# Minibinder design against an archaeal LURP-one-related protein

The binder covered a patch of strands and loops on the target, a LURP-one-related family protein from Archaea. This surface was rich in lysines, included a loop tryptophan and extended to the C-terminal end of the sequence shown.

Target sequence: MELTKQREFLLQEKLMSFKDKVKVMTPDREELGYFKGKLIKIGNTYRLRDLSDNALLTVHEKVVSMRSTYKFYEGGEEDEDKLIGKLKRKLVSVKPNYWFEAPNETKLFKMKGNIWALKYKIIKDGKEVAEISKKLFKIKGTYGVKINPAVSDDSAMLILGIVVMLHHEKEENR

Starting minibinder: NEEVRRQVDALHDANDREMEEIDAEQAAVPRGSPADKRLWNRIFDLGDRLSEQLHAVYEAARRAQ

Predicted starting complex, target first:
Amino acid sequence: MELTKQREFLLQEKLMSFKDKVKVMTPDREELGYFKGKLIKIGNTYRLRDLSDNALLTVHEKVVSMRSTYKFYEGGEEDEDKLIGKLKRKLVSVKPNYWFEAPNETKLFKMKGNIWALKYKIIKDGKEVAEISKKLFKIKGTYGVKINPAVSDDSAMLILGIVVMLHHEKEENR
Amino acid sequence: NEEVRRQVDALHDANDREMEEIDAEQAAVPRGSPADKRLWNRIFDLGDRLSEQLHAVYEAARRAQ
């Protein structure tokens, strides 16, 4: 199955170093691609690649005052003409604390649920577009990501990247 | 600060225990059913509550410096 056409993913619950691959698998544990990171200058850059090593997403993590901001780019480079948006969090609110916004600051996705327990949904325009849970495929040491089949290939890859960066962010802040 | 870590760990432990109860109940109902939707509402509320509690712990620690 081609990575961009897949909508059900299995990921390891225990976070591994992004200097090694973070495998993206089917529920049958077949690898379709991976995330890998590299420290460059004052931040980390992570790339989602398929098994042919085509770069589908680039994410730049910028850490300021012990806080991370994640900028997402289409393709393999931090090209501002390819900027998809930013994963943001709210530090002073009693509401759900994470959303993804376009460059014009329109909120494209909201994350709702128990993110600390890897049990949540991703919402677009008031509708569920993804579900994240350790119980989706009932495989110990993993969590699943189910993405609505109706979303575009680009949106599915973006959602997958958001999920992986949220997992990373929470492990770094634990 | 060890006191902050102890408070944070206790909040996560309580959240994990409640999530175990919800997961067990959810396994016994059909996906998308009214019962499943009610369980998701409990998950949303639990996530919001944990976020509020963690924020309060970190704010109190920041002010104590």

Every gain, loss and unchanged result described here, like every structure, was computed rather than measured. Each candidate made one swap in the baseline, the best design up to that point, and only superior candidates were carried forward. The two-helix binder had 65 residues, so all higher residue numbers belong to the target.

## 1. R31E

R31, in the binder's loop, formed a salt bridge with target E131. The predicted effect of swapping it for glutamate was neutral. E31 put a like charge near E131, suggesting that the original bridge contributed little.

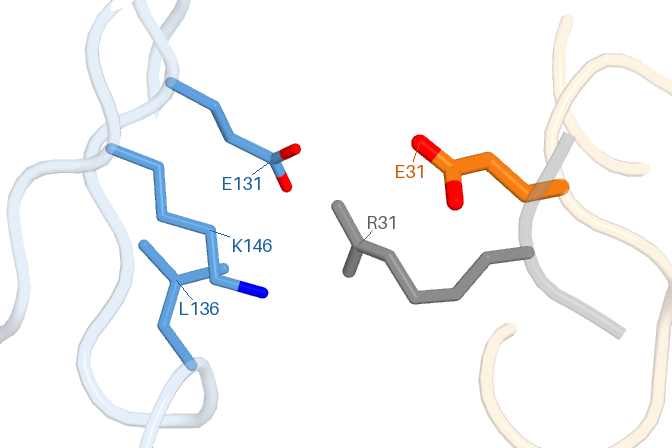
R31E is shown with the old side chain gray, the new one orange, and target E131, L136 and K146 blue. Throughout, dashed lines are the polar contacts of just the one model drawn; some don't hold up in repeat predictions, and the text doesn't count them.

## 2. I43V

Valine replaced I43 of helix 2, which rested against target G113 and K119. The score rated this candidate about level with the baseline. V43 kept only the K119 contact, so a smaller branched hydrocarbon apparently sufficed.

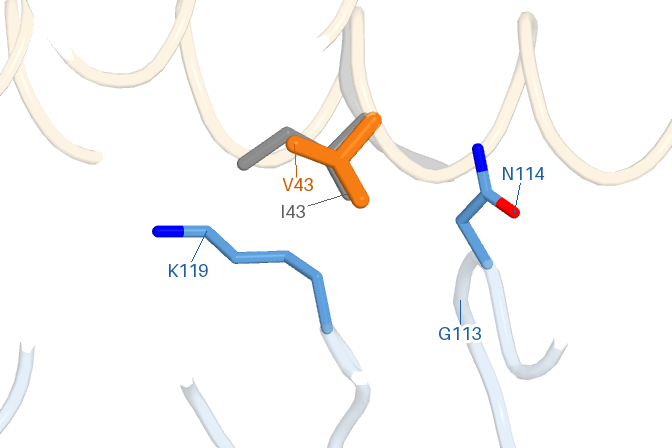
I43V is shown with target G113, N114 and K119.

## 3. Y58R

Y58 of helix 2, which only grazed target N173, became arginine. This candidate was superior by the score and became the baseline. R58 hydrogen-bonded to the backbone of target N173 and R174, while binder D9 gained a salt bridge with R174. Arginine's reach and multiple donors probably suited the backbone oxygens there.

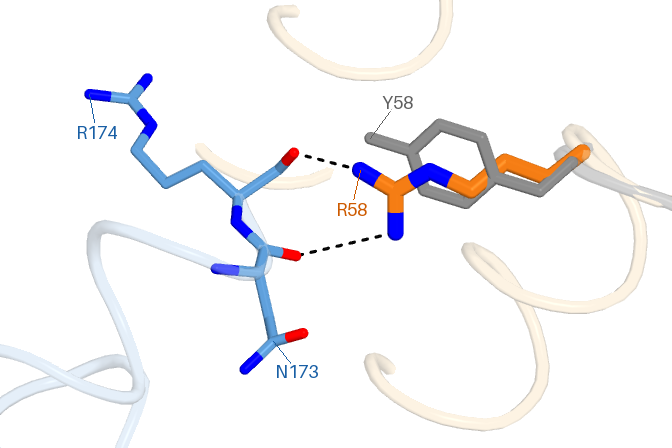
Y58R is shown beside target N173 and R174, with the old binder overlaid on the new pose.

## 4. L50Y

On helix 2, L50 lay against target W116 and was swapped for tyrosine. The predicted effect was neutral. Y50 found no lasting partner, though new packing by binder M19 and W40 may have compensated.

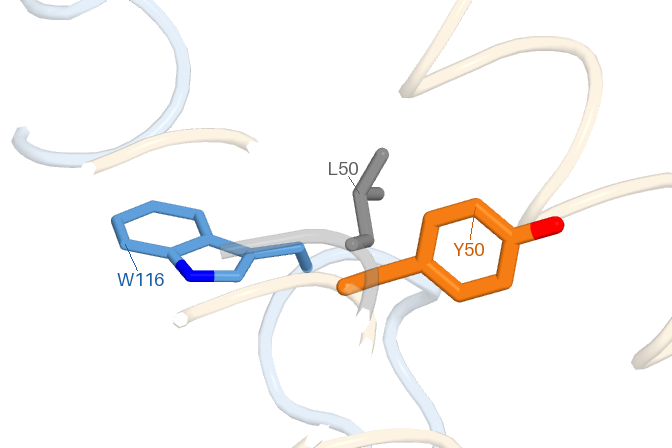
L50Y is shown with target W116.

## 5. W40E

Glutamate replaced W40, whose ring extended from helix 2 onto target K119, Y120 and K121. The predicted effect was strongly negative. E40 formed a salt bridge with K121, but the packing vanished and binder R31 came near that lysine's like charge. An ion pair apparently could not replace the broad aromatic surface.

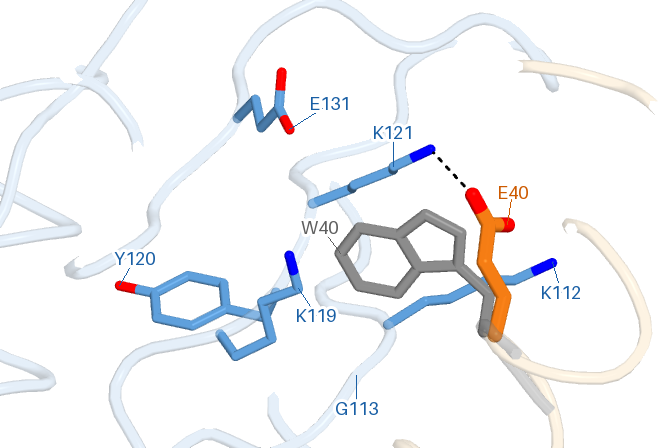
W40E is shown with target K119, Y120, K121 and their neighbours.

## 6. H12F

H12 of helix 1, packed against target W116 and R174, became phenylalanine. By the score, little changed. F12 kept both contacts, suggesting that another flat ring could serve. Binder D13 and D16 gained salt bridges, perhaps offsetting contacts lost by L54 and R58.

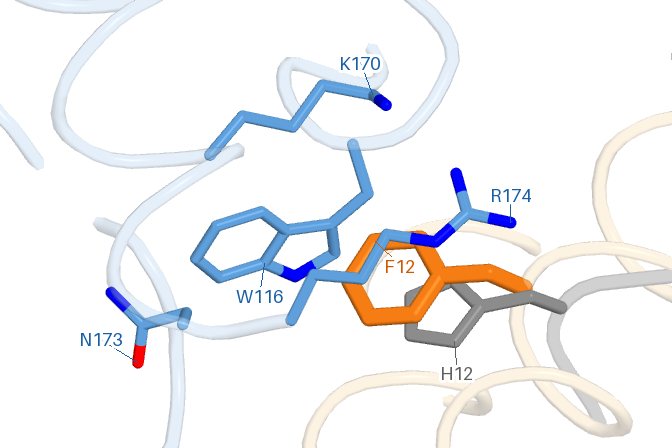
H12F is shown with target W116, K170, N173 and R174.

## 7. M19W

Tryptophan replaced M19 of helix 1, which touched target A117 and K119. The candidate was far inferior by the score. W19 kept A117 but left K119 for K134 and K135. Despite new salt bridges elsewhere, the rigid ring probably fitted this site less well than flexible methionine.

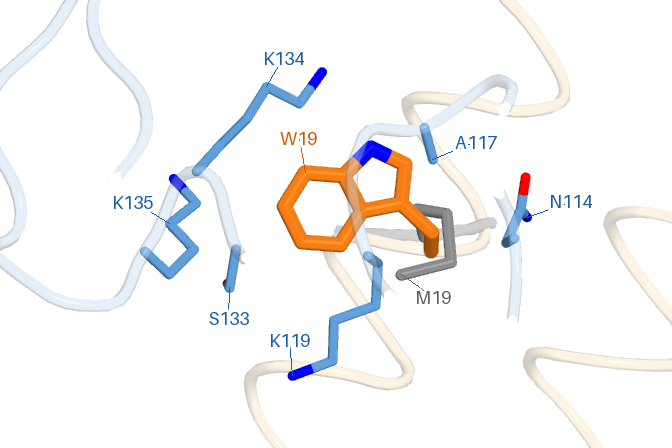
M19W is shown with target residues including A117, K119, K134 and K135.

## 8. R31S

In this baseline, loop residue R31 bridged to target E128 and E131. Swapping it for serine had a neutral predicted effect. S31 made no persistent contact, again suggesting that these bridges were dispensable.

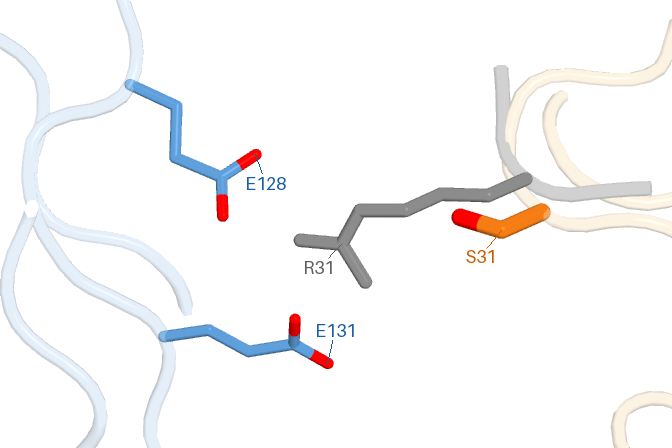
R31S is shown with target E128 and E131.

## 9. H12R

Arginine took the place of H12 against target W116 and R174. The predicted effect was negative. R12 kept W116 and hydrogen-bonded to the N173 backbone, but binder D9 and R58 lost their bonds to R174, and S51 lost its bond to W116. A positive charge near R174 may have unsettled this network.

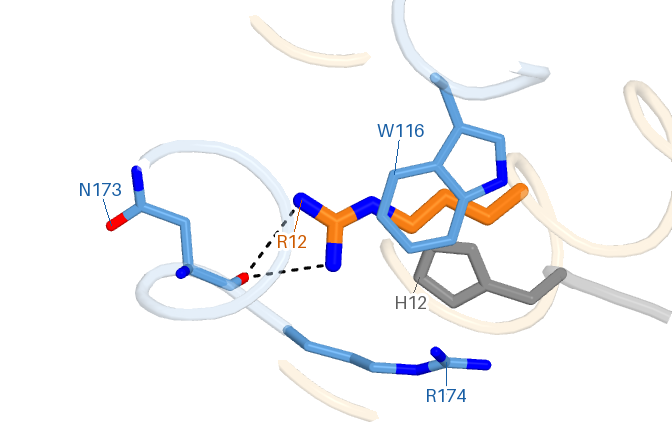
H12R is shown with target W116, N173 and R174.

## 10. R31K

R31, still paired with target E128 and E131, became lysine. The predicted effect was positive, and the swap joined Y58R in the baseline. K31 bridged to E131 alone, binder E52 gained a salt bridge with target K95, and D9 lost its bridge to R174. These contacts did not clearly explain the gain.

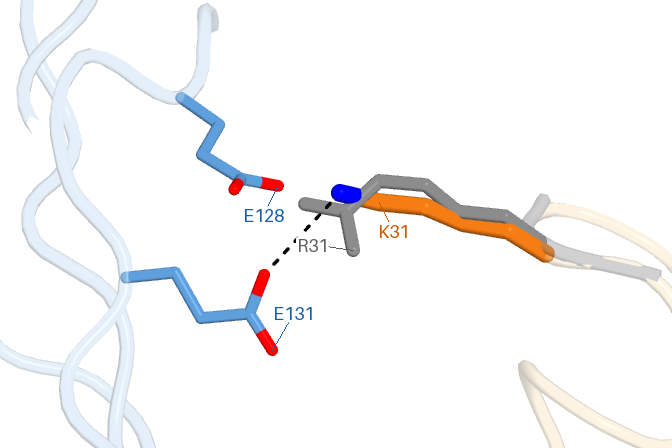
R31K is shown with target E128 and E131.

## 11. W40E

The swap of W40 for glutamate recurred in the new baseline, where the ring still covered target K119, Y120 and K121. By the score, the result was far inferior. E40 again bridged to K121, while binder N15 and K31 lost polar contacts. Lost ring packing was the likely cause on both occasions.

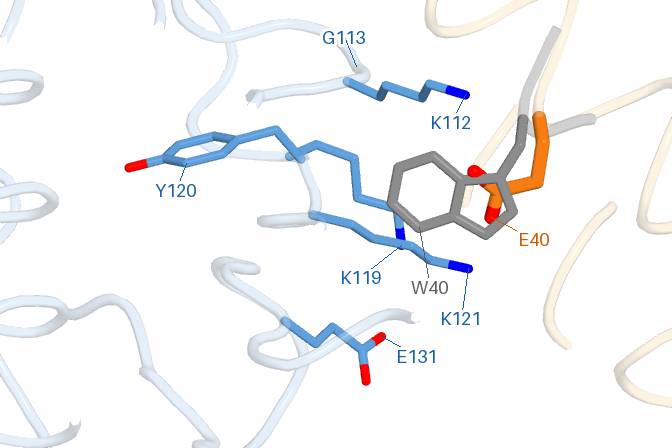
W40E is shown with target residues including K119, Y120, K121 and E131.

## 12. H12N

Asparagine replaced H12, which now hydrogen-bonded to target R174 as well as packing against it and W116. A large negative effect was predicted. N12 only brushed R174 and left W116, while binder E52 and R58 lost polar contacts. The small amide probably lacked the surface to span both target residues.

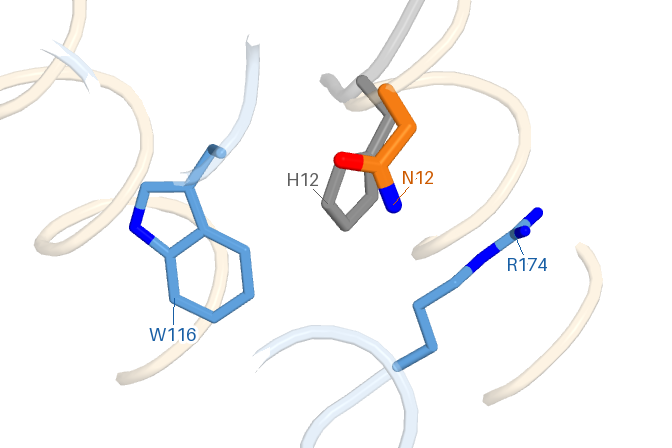
H12N is shown with target W116 and R174.

## 13. E20D

E20 of helix 1, salt-bridged to target K135, was shortened to aspartate. Candidate and baseline were comparable by the score. D20 scarcely reached K135, implying that this bridge mattered little.

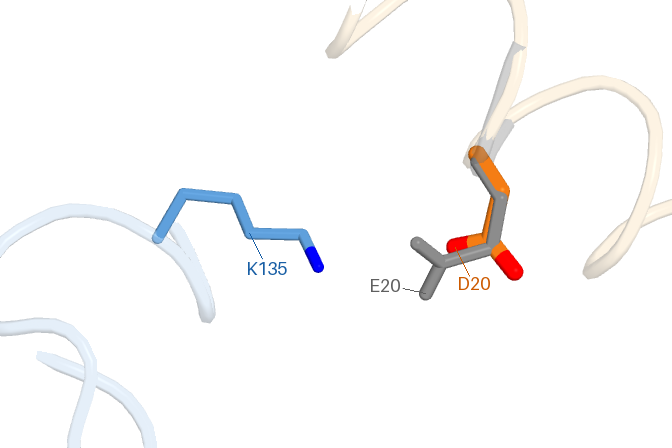
E20D is shown with target K135.

## 14. H12Y

H12, with its W116 packing and its packing and hydrogen bond to R174, became tyrosine. This candidate was inferior by the score. Y12 packed only against target R174, and binder L54 also lost W116. Since phenylalanine had been tolerated in an earlier baseline, the added hydroxyl may have displaced the ring.

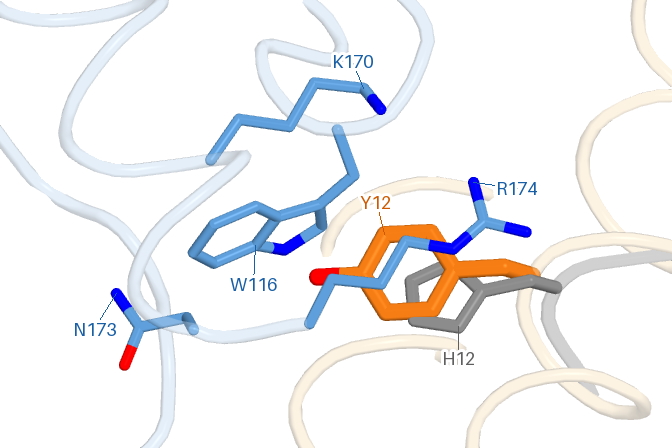
H12Y is shown with target W116, K170, N173 and R174.

## 15. I43H

Histidine replaced I43, which sat against target G113, N114 and K119. The predicted effect was sharply negative. H43 retained only K119. Valine had done likewise without penalty, so the likelier problem was a polar ring in a site suited to branched hydrocarbons.

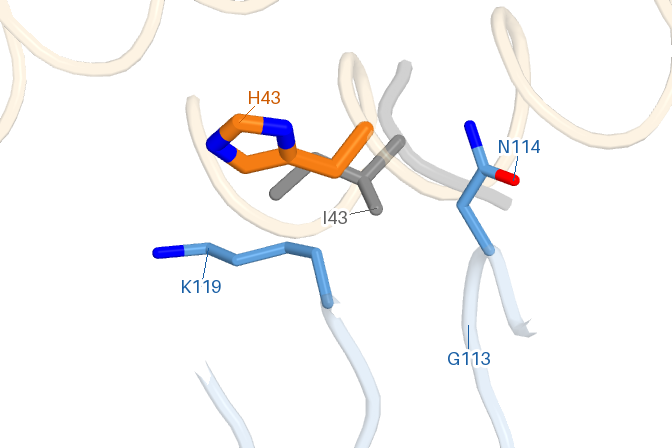
I43H is shown with target G113, N114 and K119.

## 16. L46A

L46 of helix 2, in marginal contact with target N114, was trimmed to alanine. Superior by the score, this candidate became the baseline. A46 still hardly met N114, but binder M19 now packed there. D9 and D16 gained salt bridges with target R174 and K134, while E20 lost its own. Removing bulk may have let the helices settle better onto the target.

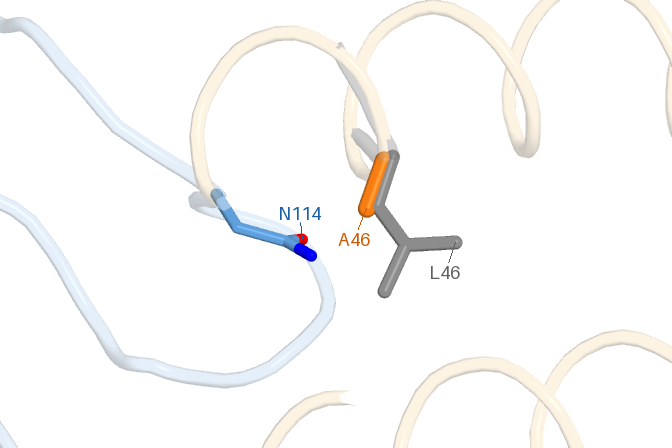
L46A is shown with target N114.

## 17. D23S

Serine replaced D23 of helix 1, which bridged to target K119 and leaned on K135. The predicted effect was neutral. S23 hydrogen-bonded to K119 and kept the K135 contact, so an uncharged polar group seemed sufficient.

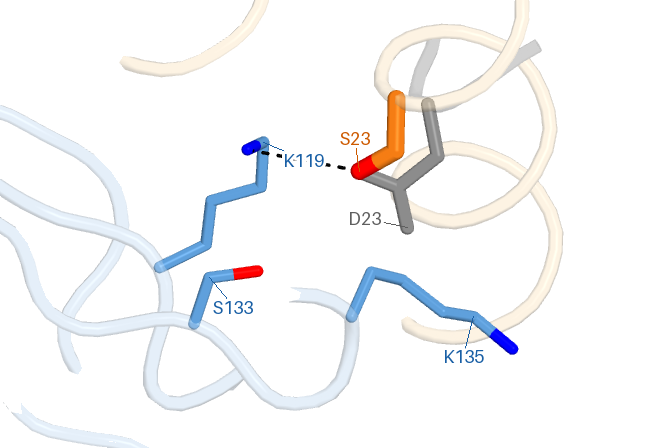
D23S is shown with target K119, S133 and K135.

## Final design

The best design was candidate 16, combining Y58R, R31K and L46A. It was far superior to the start by the score, and its interface was predicted with confidence.

Final sequence: NEEVRRQVDALHDANDREMEEIDAEQAAVPKGSPADKRLWNRIFDAGDRLSEQLHAVREAARRAQ

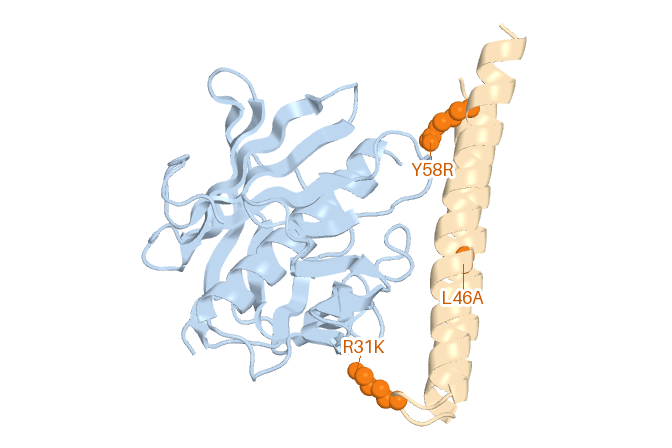
The final complex is shown with the target pale blue, the binder pale orange and the side chains that differ from the start as orange spheres.

## What the predictions favored

The predictions favored well-fitted packing along target G113 to K121. This meant a broad aromatic at binder position 40, a branched hydrocarbon at 43 and flexible methionine at 19. At 12, histidine or phenylalanine served best, spanning target W116 and R174. Around this core they preferred arginine at 58 to reach the target's terminal backbone, small alanine at 46 and, for unclear reasons, lysine at 31.

Although the surface was lysine-rich, individual salt bridges from binder positions 20, 23 and 31 could be lost at little predicted cost. The swaps to avoid disturbed the packed sites: glutamate at 40, histidine at 43, tryptophan at 19, and asparagine or, less severely, arginine or tyrosine at 12.